Tuning a minibinder against a Croceibacter DinB-like protein

The surface this binder covers is a patch of helix and loop on a DinB-like domain-containing protein from Croceibacter. It is rich in aspartate and glutamate, with neutral polar side chains and a few lysines among them.

The target sequence, which may be one domain of the protein: MKKSIIKSLQYTLNKSTDLLTQIDSDSYINNTVGPFYSSVGSHIRHTLDFLNCILNSIENNNDIDLTLRNRDEAISKNKYKAIEEVDSIKNRLDNIKNIEDIVYVIDDCGTGKIGINYTLESILAQANSHTIHHFASISFILYQLNIDYEIKGFGYNATTPIPKRKGI

The starting design, a 65-residue minibinder with two helices: NPDDDGLDTDALTEEQFQALKNFTKALATFIDFLKAEHPDQSAEITALGKALRAAFRRQLREAQQ

Predicted structure:
Amino acid sequence: MKKSIIKSLQYTLNKSTDLLTQIDSDSYINNTVGPFYSSVGSHIRHTLDFLNCILNSIENNNDIDLTLRNRDEAISKNKYKAIEEVDSIKNRLDNIKNIEDIVYVIDDCGTGKIGINYTLESILAQANSHTIHHFASISFILYQLNIDYEIKGFGYNATTPIPKRKGI
Amino acid sequence: NPDDDGLDTDALTEEQFQALKNFTKALATFIDFLKAEHPDQSAEITALGKALRAAFRRQLREAQQ
């Protein structure tokens, strides 16, 4: 099988579906965990908004403006809609060609809008890291709620050693 | 960890791990269905889910011994 960032990103997105099928809907929308009181659903929505921004832009032959993202609030409240959207995004990723092409990306890295030349491959790698960042937040929320789920290495980058904690 | 049931998920066989994952998925679906049908019993349905999960994890733990 050819290795590619497309396959890596789809692999990462499969973990979101795997998680969402393992938690009930009340757990998905629960926003009681500080300090930000965001829900699993909120983090999933942010992840999908980022990906949709990239996909919508390239599908319309537009520059990628990460400062202008649509918000789909139904995603944050309905895990079944989130699962459908993940599947849609995975299928749209299969349509990407020429991942080495240069794309212009507008972002705010903390000091106002800047434009950056990326390869499409590079912005997709950033999307993968952005997704794992939200998975880490999700793992903290679910730990505080005492909700177990069975996904090895959830919320960790592949290159980060996973601590082996022994309550044993 | 007050919720530690002694199950070492890293020690499970691939088949046992997949069984636990499949059970967890089925349970989440079951809980959603019951709460939709009986919205006034949400707390009881949550407690049922916890009890079923605990019982299944105990069976896997005993199989490790």

All structures and binding outcomes here are computed, not measured. Each round alters the working design, the best one so far, and is judged against it.

Round 1 combines p.Leu20Tyr, p.Ala28Gly and p.Arg57Asn. On the binder's first helix, Leu20 rests against target Glu150, and Ala28 against target Gln22 and Ile23. On the second, Arg57 forms a salt bridge with target Glu150. The variant is predicted to be a much weaker binder and is dropped. It has no reliable placement on the target, so contacts cannot say why, though glycine may loosen the helix and asparagine cannot keep the charge pair.

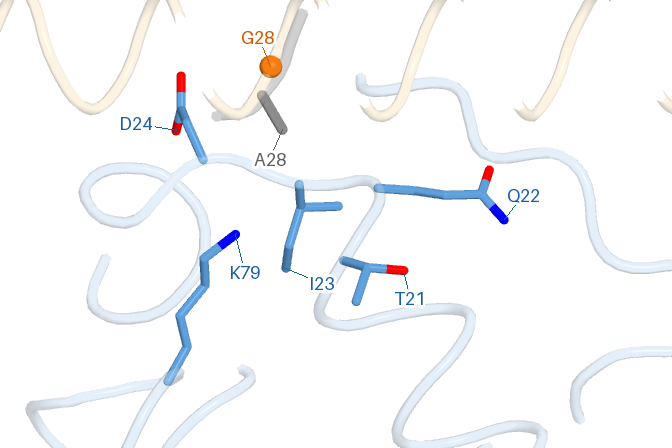
The p.Ala28Gly change overlaid on the earlier pose near target Gln22, Ile23 and Asp24, with the old side chain gray, the new one orange and target residues blue. In every panel, a dashed line is a polar contact in that particular model; the text goes by what most predictions agree on, which may be fewer bonds.

Round 2 tries p.Phe17Leu and p.Lys25Ile, both on the first helix. Phe17 lies against target Glu150 and Lys152, while Lys25 pairs with target Asp18 and touches Thr21 and Gln22. The computed effect on binding is strongly negative. No dependable pose emerges, and losing the ring, the charge or both could be responsible.

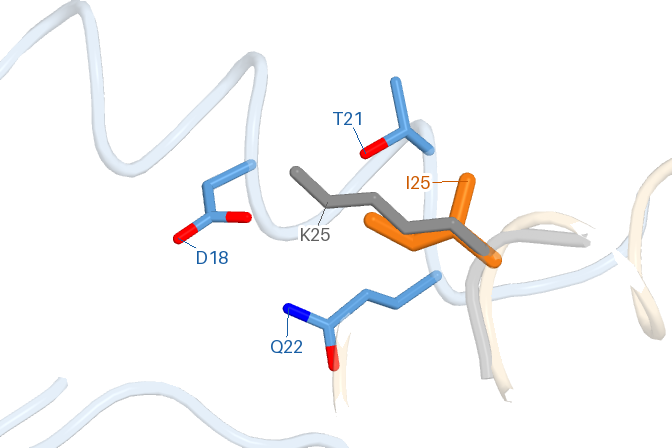
The p.Lys25Ile change overlaid on the earlier pose near target Asp18, Thr21 and Gln22.

Round 3 makes p.Lys21Arg and p.Thr24Asn on the same helix. Lys21 bridges to target Asp18 and touches Glu150, and Thr24 leans on target Gln22. The pair is predicted to be an improvement, and both join the working design. Arg21 keeps the lysine's contacts, while Asn24 hydrogen-bonds to target Gln22 and Asp148, although binder Arg53 loses its salt bridge to the latter. The new amide bonds may explain the gain, but neither change is tested alone.

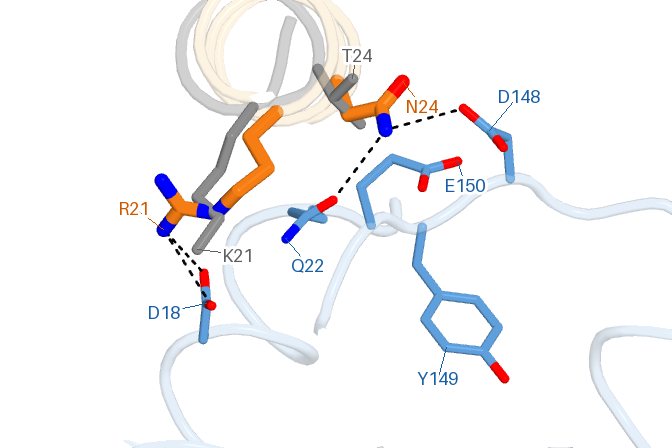
The p.Thr24Asn and p.Lys21Arg changes with target Asp18, Gln22, Asp148 and Glu150.

Round 4 brings p.Lys25Asn and p.Lys35Arg, replacing first-helix lysines that pair with target Asp18 and Asp26, respectively. In this binder, the changes sharply reduce predicted binding. The variant cannot be placed with confidence. As in round 2, position 25 loses its positive charge, making that a suspect.

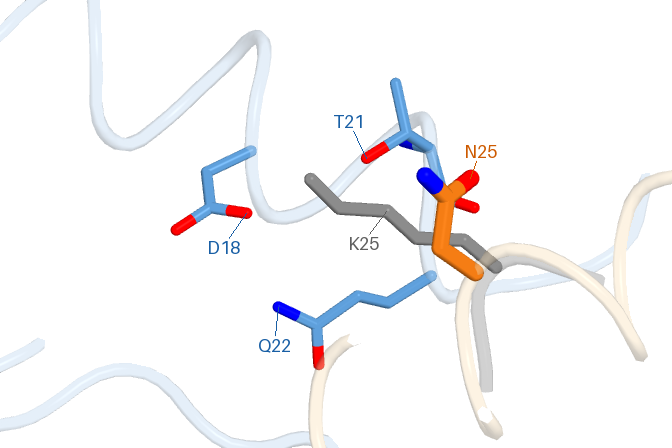
The p.Lys25Asn change beside target Asp18, Thr21 and Gln22.

Round 5 tests p.Asp3Trp, p.Arg21Gln and p.Ser42His. Asp3, in the binder's opening loop, touches target Asn146. Arg21 pairs with target Asp18, and Ser42 on the second helix grazes target Asp26. The variant is predicted to bind less strongly. Trp3 and His42 keep similar contacts, and Gln21 hydrogen-bonds to the backbone of target Glu150. However, binder positions 21 and 25 both lose their salt bridges to target Asp18, a plausible cause.

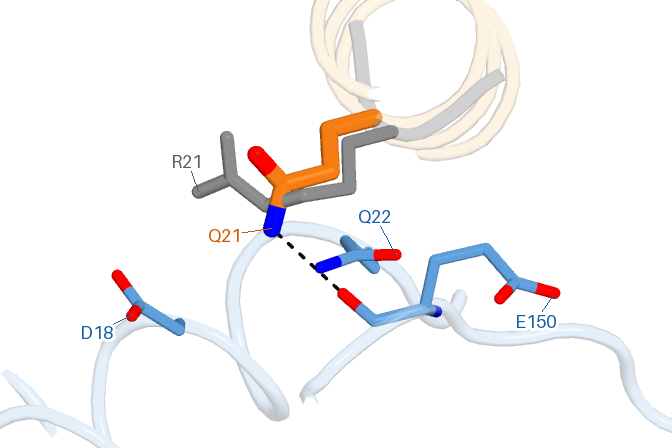
The p.Arg21Gln change with target Asp18, Gln22 and Glu150.

Round 6 introduces p.Asp5Leu, p.Asp10Tyr and p.Ser42Tyr. In the opening loop, Asp5 has no lasting partner and Asp10 brushes target Lys164, while Ser42 still grazes target Asp26. The result is expected to be a weaker binder than the working design. Leu5 reaches target Tyr156 and Tyr42 hydrogen-bonds to target Asp26, but the binder shifts and its Asn24 loses the bond to target Asp148. The contacts alone do not explain the decline.

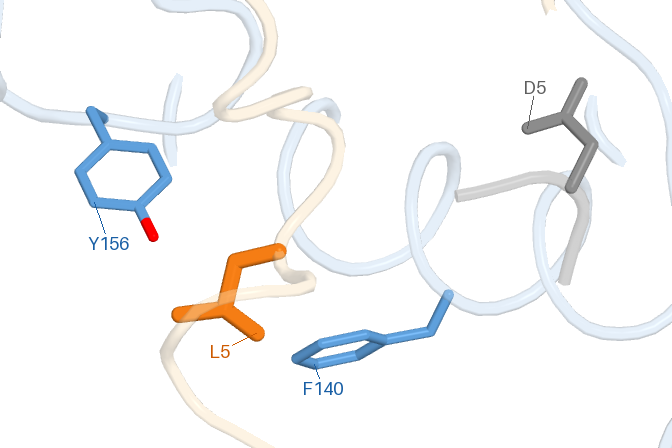
The p.Asp5Leu change near target Phe140 and Tyr156, with the old binder overlaid on the new pose.

Round 7 pairs p.Ala28Ser with p.Arg53Leu. Ala28 now sits against target Ile23 and Asp24, and Arg53 on the second helix against target Asp148. The modelled effect is strongly negative, with no trustworthy pose. Serine, like glycine, favors helices less than alanine does, and leucine removes a positive charge beside an acid, so either could contribute.

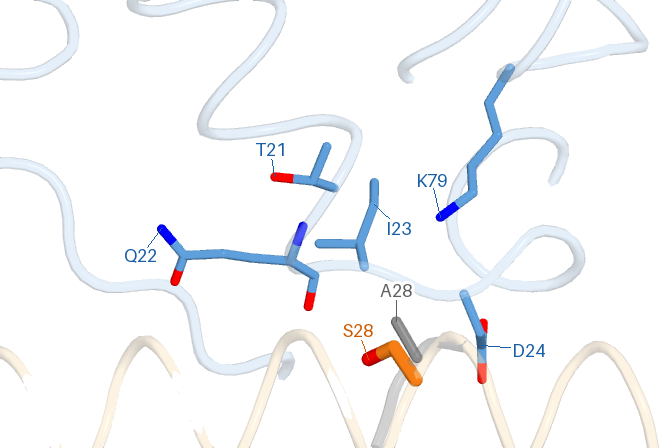
The p.Ala28Ser change overlaid on the earlier pose near target Gln22, Ile23 and Asp24.

Round 8 applies p.Lys35Arg alone, at the lysine paired with target Asp26. This is expected to be a setback. Arg35 still touches that residue, but its salt bridge moves to target Asp24. The charge is unchanged, which suggests that side-chain shape matters here.

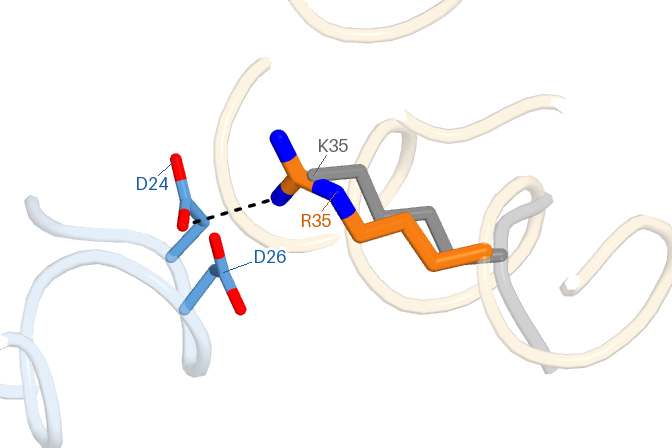
The p.Lys35Arg change with target Asp24 and Asp26.

Round 9 makes p.Asp4His, at a loop position with no stable target contact. The change boosts predicted binding and enters the working design. His4 settles against target Tyr143 and Asn146, hydrogen-bonding to the latter, while the pose shifts and binder Asn24 gives up its bond to target Asp148. The benefit may come from the new contacts or from shedding a negative charge near an acidic surface.

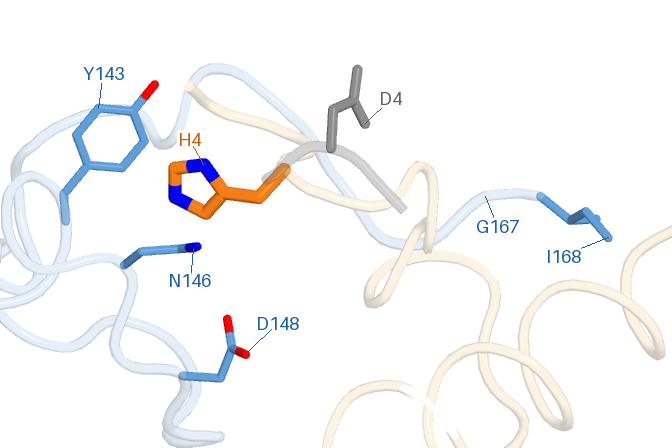
The p.Asp4His change with target Tyr143, Asn146 and Asp148.

Round 10 puts p.Lys35Arg into this updated design, where Lys35 still pairs with target Asp26. The variant is expected to bind less strongly. Yet Arg35 bridges to both target Asp24 and Asp26, and binder Arg21 gains contacts too, so the contacts do not account for the result.

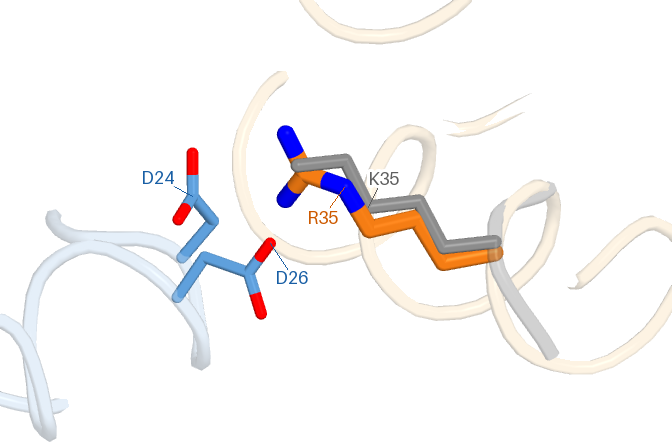
Target Asp24 and Asp26 beside the p.Lys35Arg change.

Round 11 tries p.Asp8Asn, at another loop residue without a regular partner. The variant is predicted to be about as effective a binder as the working design and is not kept. Asn8 only skims target Arg165, which binder Asp10 now touches, and these contacts seem to count for little.

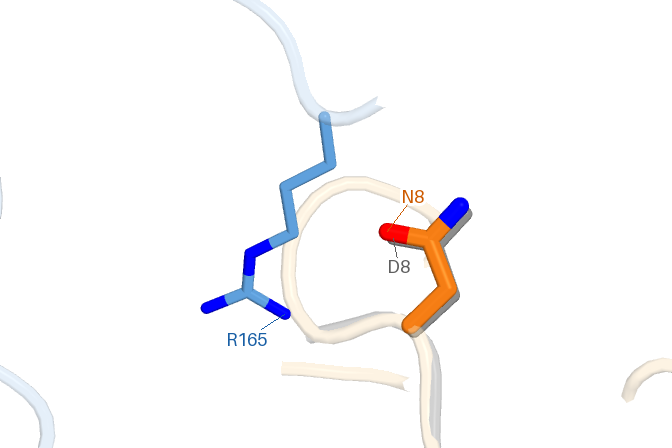
The p.Asp8Asn change near target Arg165.

Round 12 combines p.Glu14Gly, p.Asn24Thr and p.Asp32Gln along the first helix. Glu14 lightly touches target Lys152, and Asn24 hydrogen-bonds to target Gln22. Asp32, though close to the like charge of target Asp24, hydrogen-bonds to target Ser25 and Tyr80 and pairs with target Lys79. The computed effect is strongly negative, and the pose is uncertain. Disturbing the Asp32 network is a reasonable explanation, but the variant also puts glycine in a helix and undoes part of round 3.

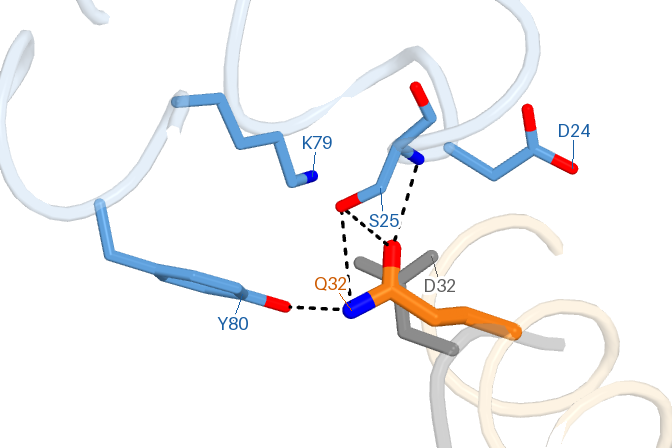
The p.Asp32Gln change with target Asp24, Ser25, Lys79 and Tyr80.

Round 13 joins p.Lys35Arg with p.Asp40Glu. Lys35 bridges to target Asp26, while Asp40, between the helices, has no consistent contact. The pair is a predicted setback. Arg35 engages target Asp24 and Asp26, Glu40 finds no partner, and binder Arg57 loses its bridge to target Glu150. With rounds 8 and 10, this suggests that lysine suits position 35 better.

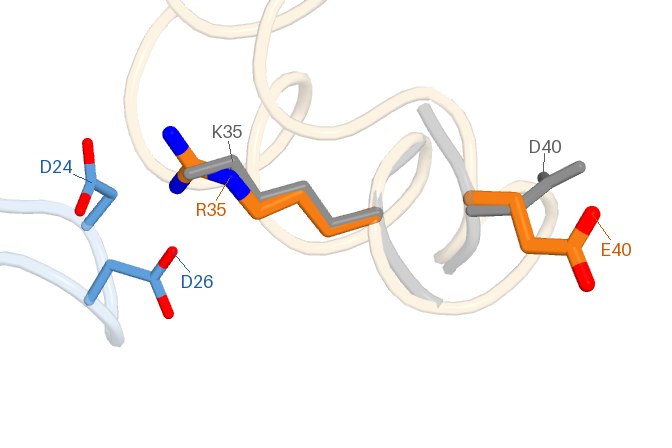
The p.Lys35Arg and p.Asp40Glu changes, with target Asp24 and Asp26.

Round 14 tests p.Leu20Phe, p.Gly49Lys and p.Ala51Lys. Leu20 rests on target Glu150, and the other two, on the second helix, have no steady hold on the target. Together the changes boost modelled binding, and all are carried forward. Phe20 spans target Asp148 and Glu150, Lys49 forms a salt bridge with target Asp24, and Lys51 stays unengaged. Binder Phe17, Arg21 and Asn24 gain contacts, though Arg57 loses its bridge to target Glu150. Broader packing and better charge matching may both help.

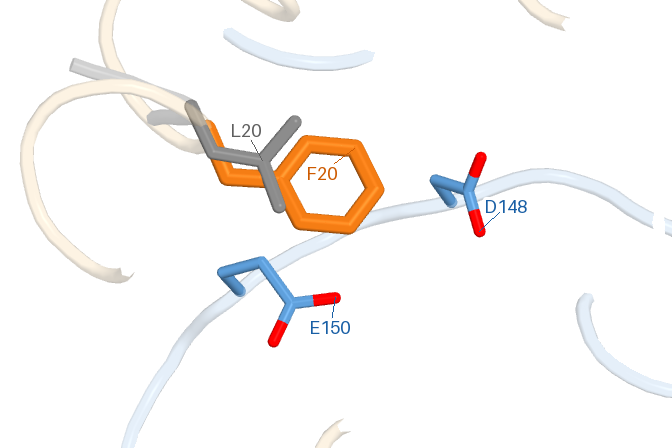
The p.Leu20Phe change with target Asp148 and Glu150.

Round 15 brings p.Asp8Asn, p.Phe17Arg and p.Gln41Lys. Phe17 lies across target Glu150, Ile151 and Lys152, while the two loop residues lack stable partners. The variant is predicted to bind about as strongly, so the working design stays. Arg17 pairs with target Glu150 and the opening loop gains contacts, but binder Glu14 and Arg21 lose their bridges to target Lys152 and Asp18, respectively. Gains and losses appear to cancel.

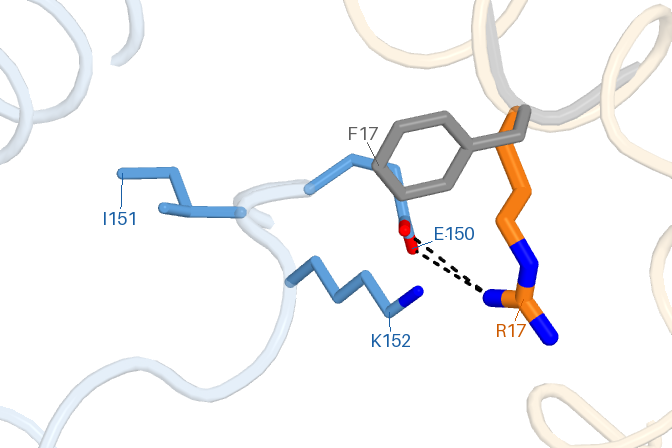
The p.Phe17Arg change with target Glu150, Ile151 and Lys152.

Round 16 makes p.Leu12Met and p.Arg57Asp. Loop residue Leu12 just reaches target Glu150, and Arg57 now pairs with target Asp148. The variant is predicted to be a much weaker binder. Met12 has no lasting contact, Asp57 sets a negative charge beside target Asp148, and binder Glu14, Phe17 and Phe20 lose contacts. Turning attraction into repulsion is the likeliest cause, though it is not tested separately.

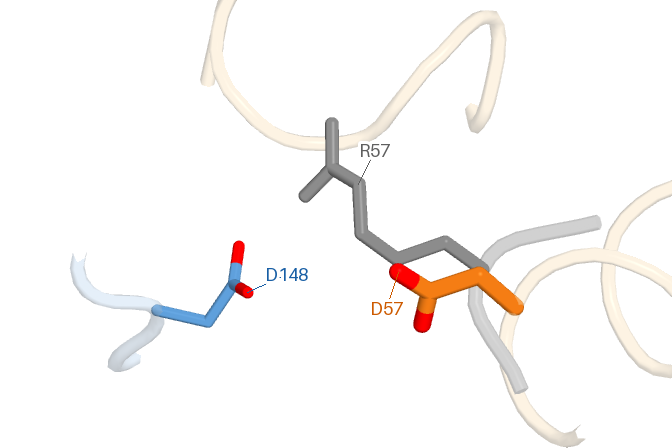
The p.Arg57Asp change beside target Asp148.

The best design overall comes from round 14 and is predicted to bind far better than the start, with a confidently modelled interface. It carries p.Asp4His, p.Leu20Phe, p.Lys21Arg, p.Thr24Asn, p.Gly49Lys and p.Ala51Lys.

Its sequence: NPDHDGLDTDALTEEQFQAFRNFNKALATFIDFLKAEHPDQSAEITALKKKLRAAFRRQLREAQQ

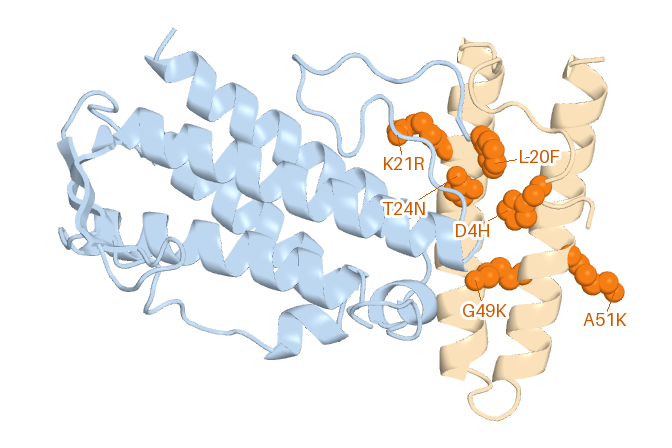
The whole final complex, with the target pale blue, the binder pale orange and side chains that differ from the start as orange spheres.

The predictions favor a binder that meets this target's acids with positive side chains: Arg21 and Lys25 for target Asp18, Lys35 for target Asp26, Lys49 for target Asp24, and Arg53 and Arg57 for target Asp148. Around these, the favored design lays Phe17 and Phe20 on the target loop from Asp148 to Lys152, offers the Asn24 amide to target Gln22 and keeps a small alanine at position 28. Its Glu14 and Asp32 pair with target Lys152 and Lys79. Histidine is preferred to aspartate at binder position 4, although its contacts do not persist in the final model.

The predictions argue against arginine at binder position 35, even when it adds salt bridges. Less directly, since these changes come in groups, they also disfavor an acid at 57, neutral side chains at 21, 25 or 53, glycine in the first helix, and disturbing the polar network around Asp32.